Client: The target is a GRAM domain-containing protein from an unclassified Synechococcus, possibly just one domain of it: MQTKLEAGEAILRKSPANHQRGIEAVGGRLYLTQQRLIFEAHAFNVQTGATVVPLPSITALRKDWTLLFGAIPVFPNCLVVSSQAGEDNRFTLFRRTPWIEEIQKLKGMT

The starting binder is an antibody Fv: VH: QVQLKESGPGLVQPSQTLSLTCTVSGFSLTDHPVNWVRQATGRGLEWMGGVLPKGLQVYNSALKSRLTITRDTSKSQVFLKMHSLQSEDTATYYCARQYVTDDEVRYGFDAWGQGTTVTVSS VL: DIQMTQSPASLSASLGETVTIECRASEDIGFAVAWYQQKPGKSPQLLIYNTDNLETGVPSRFSGSGSGTQYSLKINSLQSEDVASYFCQHNGLVTATFGGGTKLELK

Folding the sequences together gives this model.
């Protein structure tokens, strides 16, 4: 991981992932820390940097289908992360349930 | 137990249409995609196409113009129909499953049929 | 369409050696890579899915790695039962492409 963690911040979960950004889908890795989700593209461009979603900013987590051309469902493997500040972040993962459960636990949603 | 079995004619004439059936057991076709793959003697594996969980048909672009893949989920069968056969279509034809559940998608084909050999007489 | 360039096409190695088979994609394919073993007269068998996950029952001497456009299959401590052909595969959302294969023989 190239993103610099804060003092006391640790990686709790990591997985290969694809991230949908508007019309682009980019392969990389998704990381969970005590503070945030961090997505780093493996074809990393210094100008694009990492995508960071602070855990307090997350308003909803849901399972969805990965969509071809934004409309045609192909596989049931998308995690949709909604946040206060903007558009949903869509991540394609091997398994979504462990991510949802751990994020909810960290936010105190028990 | 997961099983896939290909069936169909072993010998066909040039320009005729090939029809193959893949009969599956131990899983639902509405969950796990089934794909067709062929292999000519002494050659590599060639993906032909498949049917995704919600019924979208996907094809190798080189074969799409003469290939149709369909399924009957109630009979646990996937079908391959390919017209305008030529000698280069002589191969062993496999059907293979991709593991997909609501919780997990694996990239790769985890179960294969034994294959059926099709010879196109020249 | 995605092309998968697999190398070497053939490989000769001794028992106990470590061998590596490479596969290069024509564009970034993320983590959507599988590896197969095929013995003569048999169907392919899945070894590795999702780049580096071992399929159930596959010996731990097999491992996968890679990212972006470059992927590898590694066999540590080669055994006689590992004599086979090996194929990489990109398994995309709506397409799949196999590499050309590597025939592994004992020296």
């Amino acid at each position: 991981m190239q993103t610099k963690l804060e003092a006391g911040e640790a990686i709790l979960r990591k997985s290969p992932a694809n991230h949908q950004r508007g019309i682009e889908a980019v392969g990389g890795r998704l990381y969970l820390t005590q503070q945030r989700l961090i997505f780093e593209a493996h074809a990393f461009n210094v100008q694009t940097g990492a995508t960071v979603v602070p855990l307090p900013s997350i308003t909803a987590l849901r399972k969805d289908w990965t969509l071809l051309f934004g409309a045609i469902p192909v596989f049931p493997n998308c995690l949709v992360v909604s946040s206060q500040a903007g558009e949903d972040n869509r991540f394609t993962l091997f398994r979504r349930t462990p991510w949802i459960e751990e994020i909810q636990k960290l936010k105190g949603m028990t | 137990q997961v099983q896939l079995k290909e069936s169909g004619p072993g010998l066909v004439q040039p320009s005729q249409t090939l029809s193959l059936t893949c009969t599956v057991s131990g899983f639902s076709l509405t969950d796990h995609p089934v794909n067709w793959v062929r292999q000519a003697t002494g050659r590599g594996l060639e993906w032909m196409g498949g049917v995704l969980p919600k019924g979208l048909q996907v094809y190798n672009s080189a074969l799409k113009s003469r290939l149709t893949i369909t399924r009957d989920t109630s009979k646990s069968q996937v079908f391959l129909k390919m017209h305008s056969l030529q000698s280069e279509d002589t191969a062993t034809y496999y059907c293979a499953r991709q593991y997909v559940t609501d919780d997990e998608v694996r990239y790769g084909f985890d179960a294969w049929g034994q294959g059926t050999t099709v010879t196109v007489s020249s | 369409d995605i092309q998968m360039t697999q190398s070497p096409a053939s490989l000769s190695a001794s028992l106990g050696e470590t061998v590596t088979i490479e596969c290069r994609a024509s564009e970034d394919i993320g983590f959507a890579v599988a590896w197969y073993q095929q013995k003569p007269g048999k169907s392919p068998q899945l070894l590795i899915y999702n780049t580096d996950n071992l399929e159930t029952g596959v010996p731990s001497r097999f491992s996968g790695s890679g990212s972006g456009t470059q992927y590898s299959l590694k066999i540590n401590s080669l055994q006689s039962e590992d004599v086979a052909s090996y194929f990489c595969q990109h398994n995309g959302l709506v397409t799949a492409t196999f590499g050309g294969g590597t025939k592994l023989e004992l020296k």

Where do they meet?

Consultant: Mostly on the target's strands and loops, where W65, P73, V74, F75, P76 and F94 form a hydrophobic surface, with polar residues such as H42, N77, R95 and R96 also taking part. All structures and outcomes here are computed predictions, not laboratory measurements. HC and LC mark the antibody's heavy and light chains, each numbered sequentially, and residues with neither label belong to the target. Each mutant is built on and compared with the working design, the best one so far.

Client: HC K54, in CDR-H2, rests against target W65 and P73. Is HC K54→R predicted to compromise binding?

Consultant: No, it matches the starting design. Arginine keeps the W65 contact, though not the one with P73. Another long, positive side chain seems an adequate substitute.

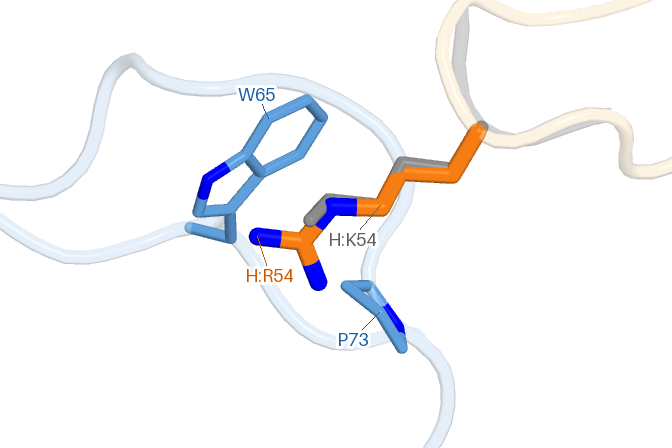
HC K54→R beside target W65 and P73, with the old side chain gray, the new one orange and target residues blue. Each close-up shows one of several predicted models, with close polar atoms joined by dashes; the text follows the consensus of the predictions, so the two can differ.

Client: HC T101, in CDR-H3, only grazes P76. Does HC T101→S make the modelled binder stickier?

Consultant: No, about equally sticky. Serine grazes P76 too, so threonine's extra methyl group probably contributes little.

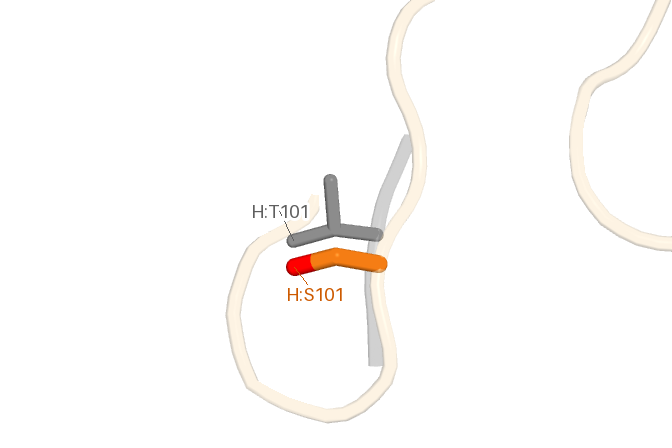
HC T101→S, with no target residue near enough to draw.

Client: Back to the lysine against W65 and P73. How's predicted binding affected by HC K54→N?

Consultant: Negatively, by a wide margin. Asparagine touches W65 and hydrogen-bonds to the P73 backbone, but neighboring HC P53 loses its packing on W65 and F75. A short, neutral side chain may seat this loop less well, at a cost the new bond cannot repay.

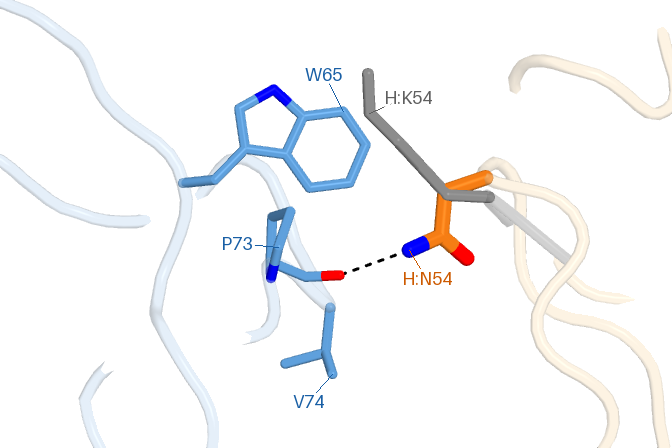
HC K54→N with target W65, P73 and V74.

Client: HC D102, in CDR-H3, has a backbone hydrogen bond to R96. Is HC D102→M expected to compromise binding?

Consultant: No, it matches the working design, although the pose shifts. Methionine keeps that bond and lies against K63, D64, W65 and P76, while LC D28 gains a salt bridge to R29. However, HC D103 loses its hydrogen bond to T97, HC E104 its packing on R95, and HC V105 its backbone bond to F94. The gains and losses appear to cancel.

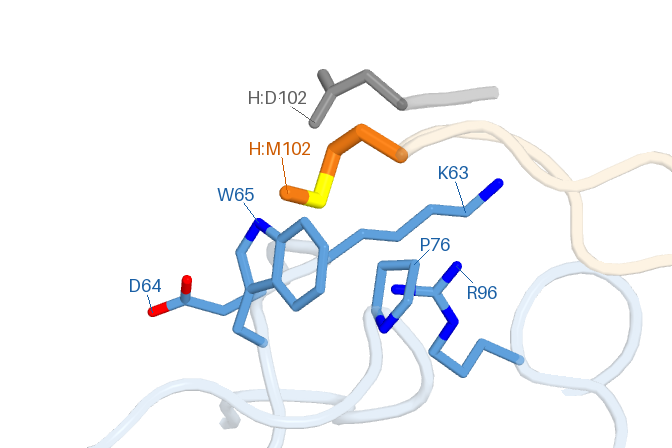
HC D102→M with target K63, D64, W65, P76 and R96, the old binder laid onto the new pose.

Client: HC L56, in CDR-H2, brushes L68, I72 and V74. Is HC L56→P predicted to be stickier?

Consultant: No, about the same. Proline settles against I72, and LC V94 picks up L68. These small additions may lie too near the interface's edge to matter.

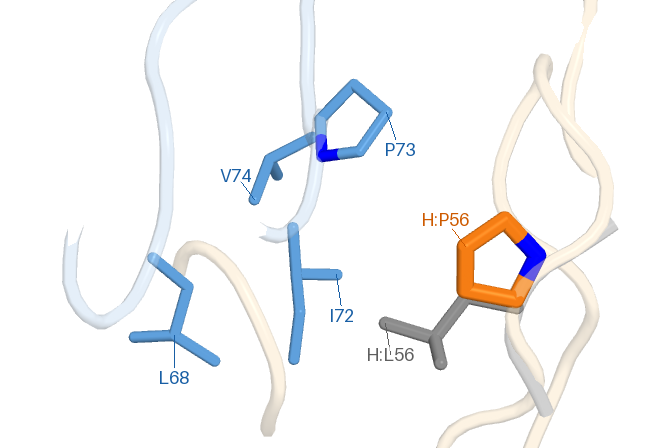
HC L56→P with target L68, I72, P73 and V74.

Client: Returning to the aspartate backbone-bonded to R96, how does HC D102→S affect computed binding?

Consultant: It doesn't, really. The bond survives, as one might expect when it relies on the backbone.

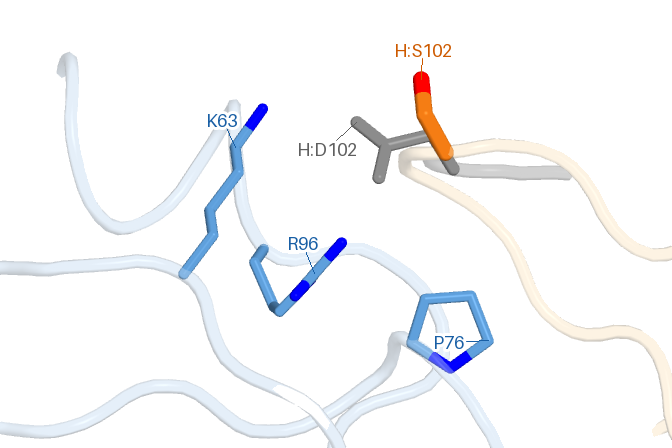
HC D102→S with target K63, P76 and R96.

Client: HC L52, in CDR-H2, sits on V74 and F75. Does HC L52→M compromise predicted binding?

Consultant: No, it comes out level. Methionine covers the same pair, while LC V94 gains L68 and HC P53 loses F75. Either flexible hydrophobic side chain seems to suit this nonpolar spot.

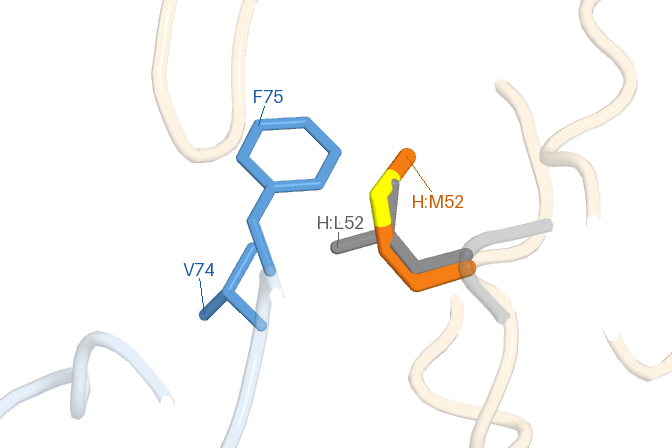
HC L52→M with target V74 and F75.

Client: And the leucine brushing L68, I72 and V74: should we expect HC L56→R to be stickier?

Consultant: No, about equally sticky. Arginine leans on I72, and HC Y107 gains a contact with F75. Tolerance of both proline and arginine suggests a permissive position.

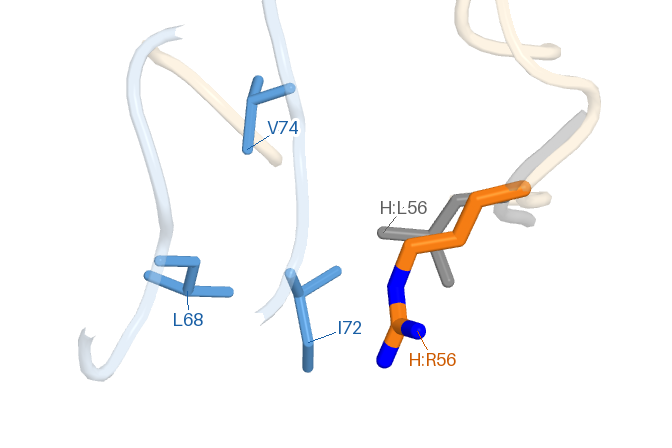
HC L56→R with target L68, I72 and V74.

Client: LC F31, in CDR-L1, lies against P16. How's modelled binding affected by LC F31→Y?

Consultant: Hardly at all. Tyrosine keeps P16, reaches R29 and H42, and hydrogen-bonds to R29. The retained ring probably does the useful work, since a surface hydrogen bond often just replaces one with water.

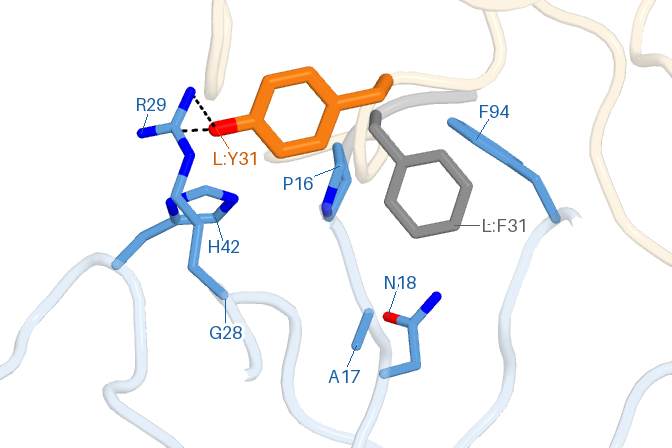
LC F31→Y with nearby target residues, including P16, R29 and H42.

Client: Does HC D102→N, again at the backbone bond to R96, compromise binding in the prediction?

Consultant: No, it's a match. That bond persists, although HC D103 loses its bond to T97. With methionine, serine and asparagine all tolerated, the negative charge looks dispensable in this design.

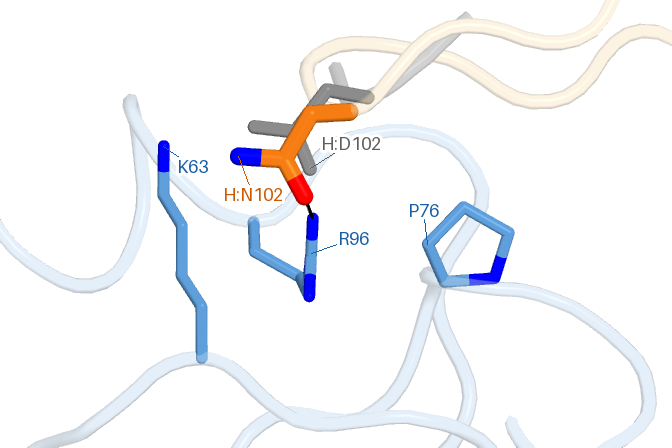
HC D102→N with target K63, P76 and R96.

Client: Is the binder predicted to be stickier with HC K54→I replacing the lysine on W65 and P73?

Consultant: No, less sticky. Isoleucine holds P73 but misses W65. HC P53 again loses W65 and F75, and HC L52 loses F75, though HC Y107 gains it. Both shorter, neutral replacements disturb the loop's packing, so length, positive charge or both probably matter.

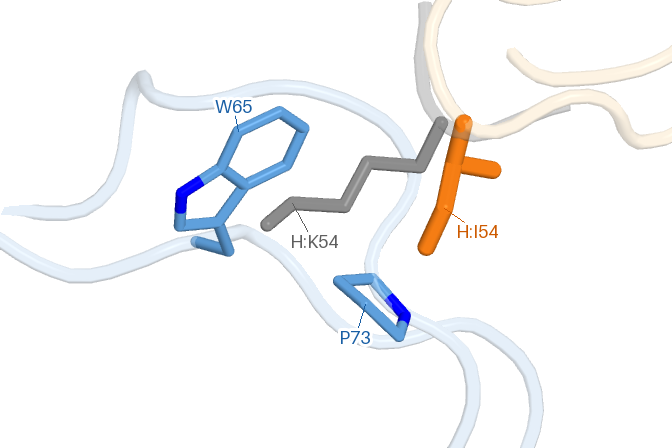
HC K54→I with target W65 and P73.

Client: HC D103, in CDR-H3, hydrogen-bonds to T97. What does HC D103→S do to predicted binding?

Consultant: Very little. Serine gives up that bond and merely skims F94 and R95, which suggests the bond is worth little.

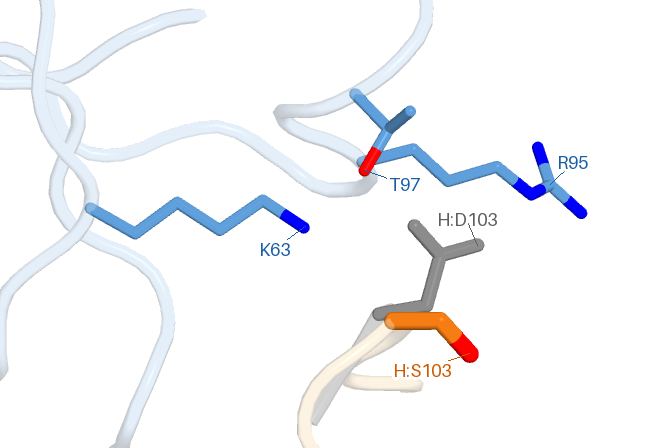
HC D103→S with target K63, R95 and T97.

Client: LC N91, in CDR-L3, has no consistent contact with the target. Is LC N91→Q predicted to compromise binding?

Consultant: No, it's an improvement, and this mutant becomes the working design. Glutamine has no consistent target contact either, and LC L93 loses its packing on F75. The contacts don't explain the gain, though an indirect effect on the loops is possible.

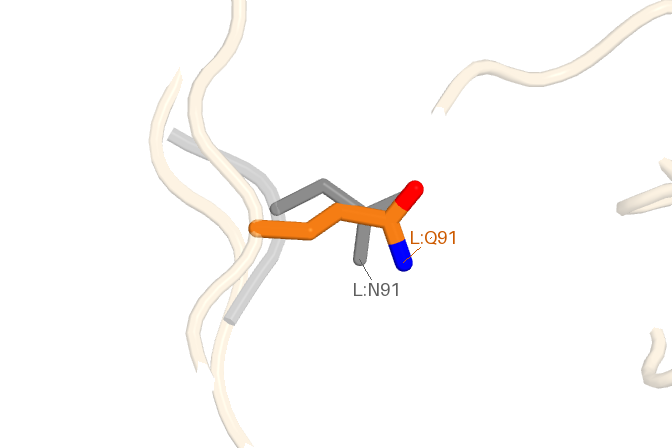
LC N91→Q, with no target residue near enough to draw.

Client: With that glutamine in place, HC K54 still rests on W65 and P73. Does HC K54→R now make the modelled binder stickier?

Consultant: No, about equally sticky. This time arginine keeps both contacts, again consistent with a preference for a long, positive side chain. The lysine stays.

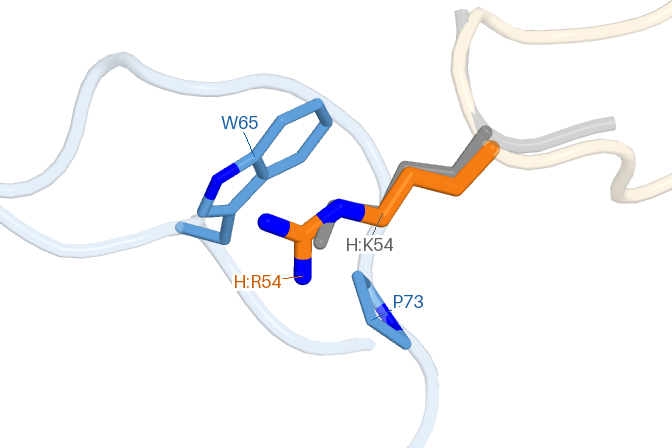
HC K54→R in the updated design, with target W65 and P73.

Client: In this working design, HC D103 forms a salt bridge with K63. How's computed binding affected by HC D103→L?

Consultant: Positively, so the leucine is carried forward alongside LC Q91. It only lightly touches K63, F94, R95, R96 and T97. Meanwhile HC D102 gains a salt bridge to R96, and LC F31 trades A17 for N18. Serine brought no gain in the earlier design, so shedding charge may not be the whole explanation. Leucine may help the loop settle so that its neighbor pairs with R96.

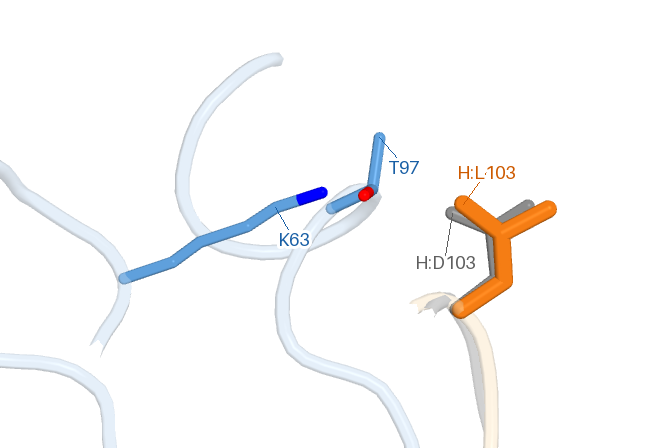
HC D103→L with target K63 and T97.

Client: LC D28, in CDR-L1, both packs against and hydrogen-bonds to H42. Is LC D28→S expected to compromise binding?

Consultant: Yes, it does. Serine scarcely reaches H42. HC V105 loses its backbone bond to F94, HC Y107 its packing on F94, and LC F31 its contact with N18. New contacts, from HC E104 and LC N53 to F94 and from LC F31 to target L93, don't compensate. The aspartate's hold on H42 probably steadies the wider interface.

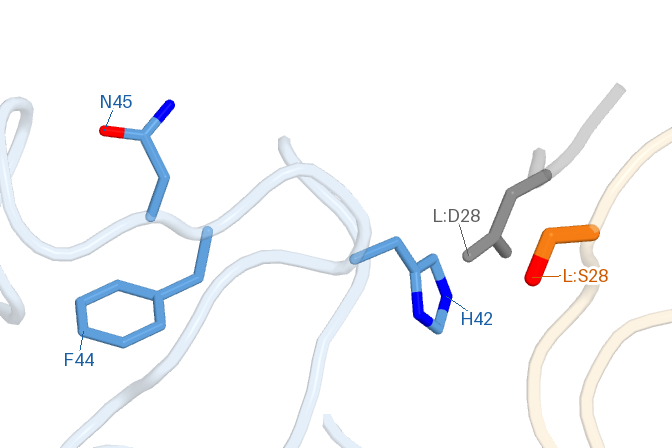
LC D28→S with target H42, F44 and N45.

Client: LC V94, in CDR-L3, now sits against L68. Is LC V94→F stickier in the prediction?

Consultant: No, about the same. Phenylalanine also sits against L68, while LC F31 gains A17 and LC L93 loses V74. The larger side chain finds no new partner, which may be why it adds nothing.

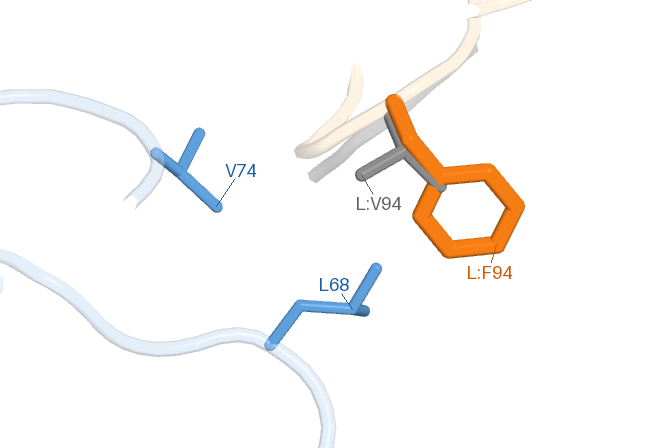
LC V94→F with target L68 and V74.

Client: LC F31 now covers P16, N18, T92 and F94. How's predicted binding affected by LC F31→D?

Consultant: Negatively. Aspartate keeps P16 and forms a salt bridge with R29, but gives up the other contacts. LC A32 also loses F94, HC V105 loses P76 and HC Y107 loses F75, though LC L93 gains T66. Since tyrosine is tolerated here, a broad aromatic ring seems more valuable than a charge pair.

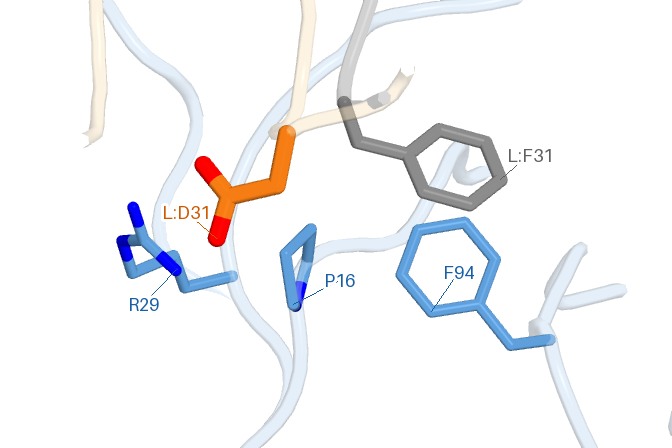
LC F31→D with target P16, R29 and F94, the old binder laid onto the new pose.

Client: Which design comes out best overall?

Consultant: The one carrying LC N91→Q/HC D103→L. It is predicted to bind far better than the start, with a confidently modelled interface, although neither new side chain makes firm contact with the target.

Its sequence is: VH: QVQLKESGPGLVQPSQTLSLTCTVSGFSLTDHPVNWVRQATGRGLEWMGGVLPKGLQVYNSALKSRLTITRDTSKSQVFLKMHSLQSEDTATYYCARQYVTDLEVRYGFDAWGQGTTVTVSS VL: DIQMTQSPASLSASLGETVTIECRASEDIGFAVAWYQQKPGKSPQLLIYNTDNLETGVPSRFSGSGSGTQYSLKINSLQSEDVASYFCQHQGLVTATFGGGTKLELK

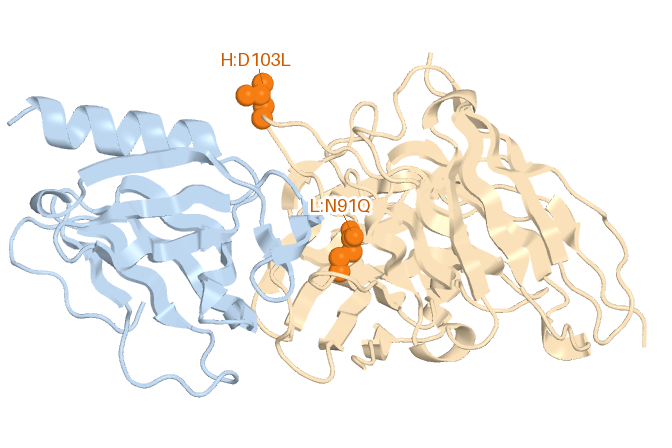
The final complex, with the target pale blue, the binder pale orange and the side chains that differ from the start as orange spheres.

Client: So what does this target want from a binder?

Consultant: The predictions favor hydrophobic cover over target V74, F75, P76 and F94. HC L52, P53, V100, V105 and Y107 supply much of it, with hydrogen bonds from the HC V105 backbone to F94 and from HC Y107 to N77. Of those positions only HC 52 is varied, and it accepts leucine or methionine, so the case for the rest comes from contacts alone.

Around that core, they favor lysine or arginine at HC 54 against W65 and P73, an aromatic ring at LC 31 over P16, and aspartate at LC 28 to hold H42. Glutamine at LC 91 and leucine at HC 103 are preferred, probably for indirect reasons. HC 56, HC 101 and LC 94 tolerate the replacements tried. So does HC 102 in the starting design, though its aspartate pairs with R96 in the final one.

The changes to avoid are shorter, neutral side chains at HC 54, serine at LC 28 and aspartate at LC 31. In these predictions, a new hydrogen bond or salt bridge does not make up for lost packing on the target's aromatic residues.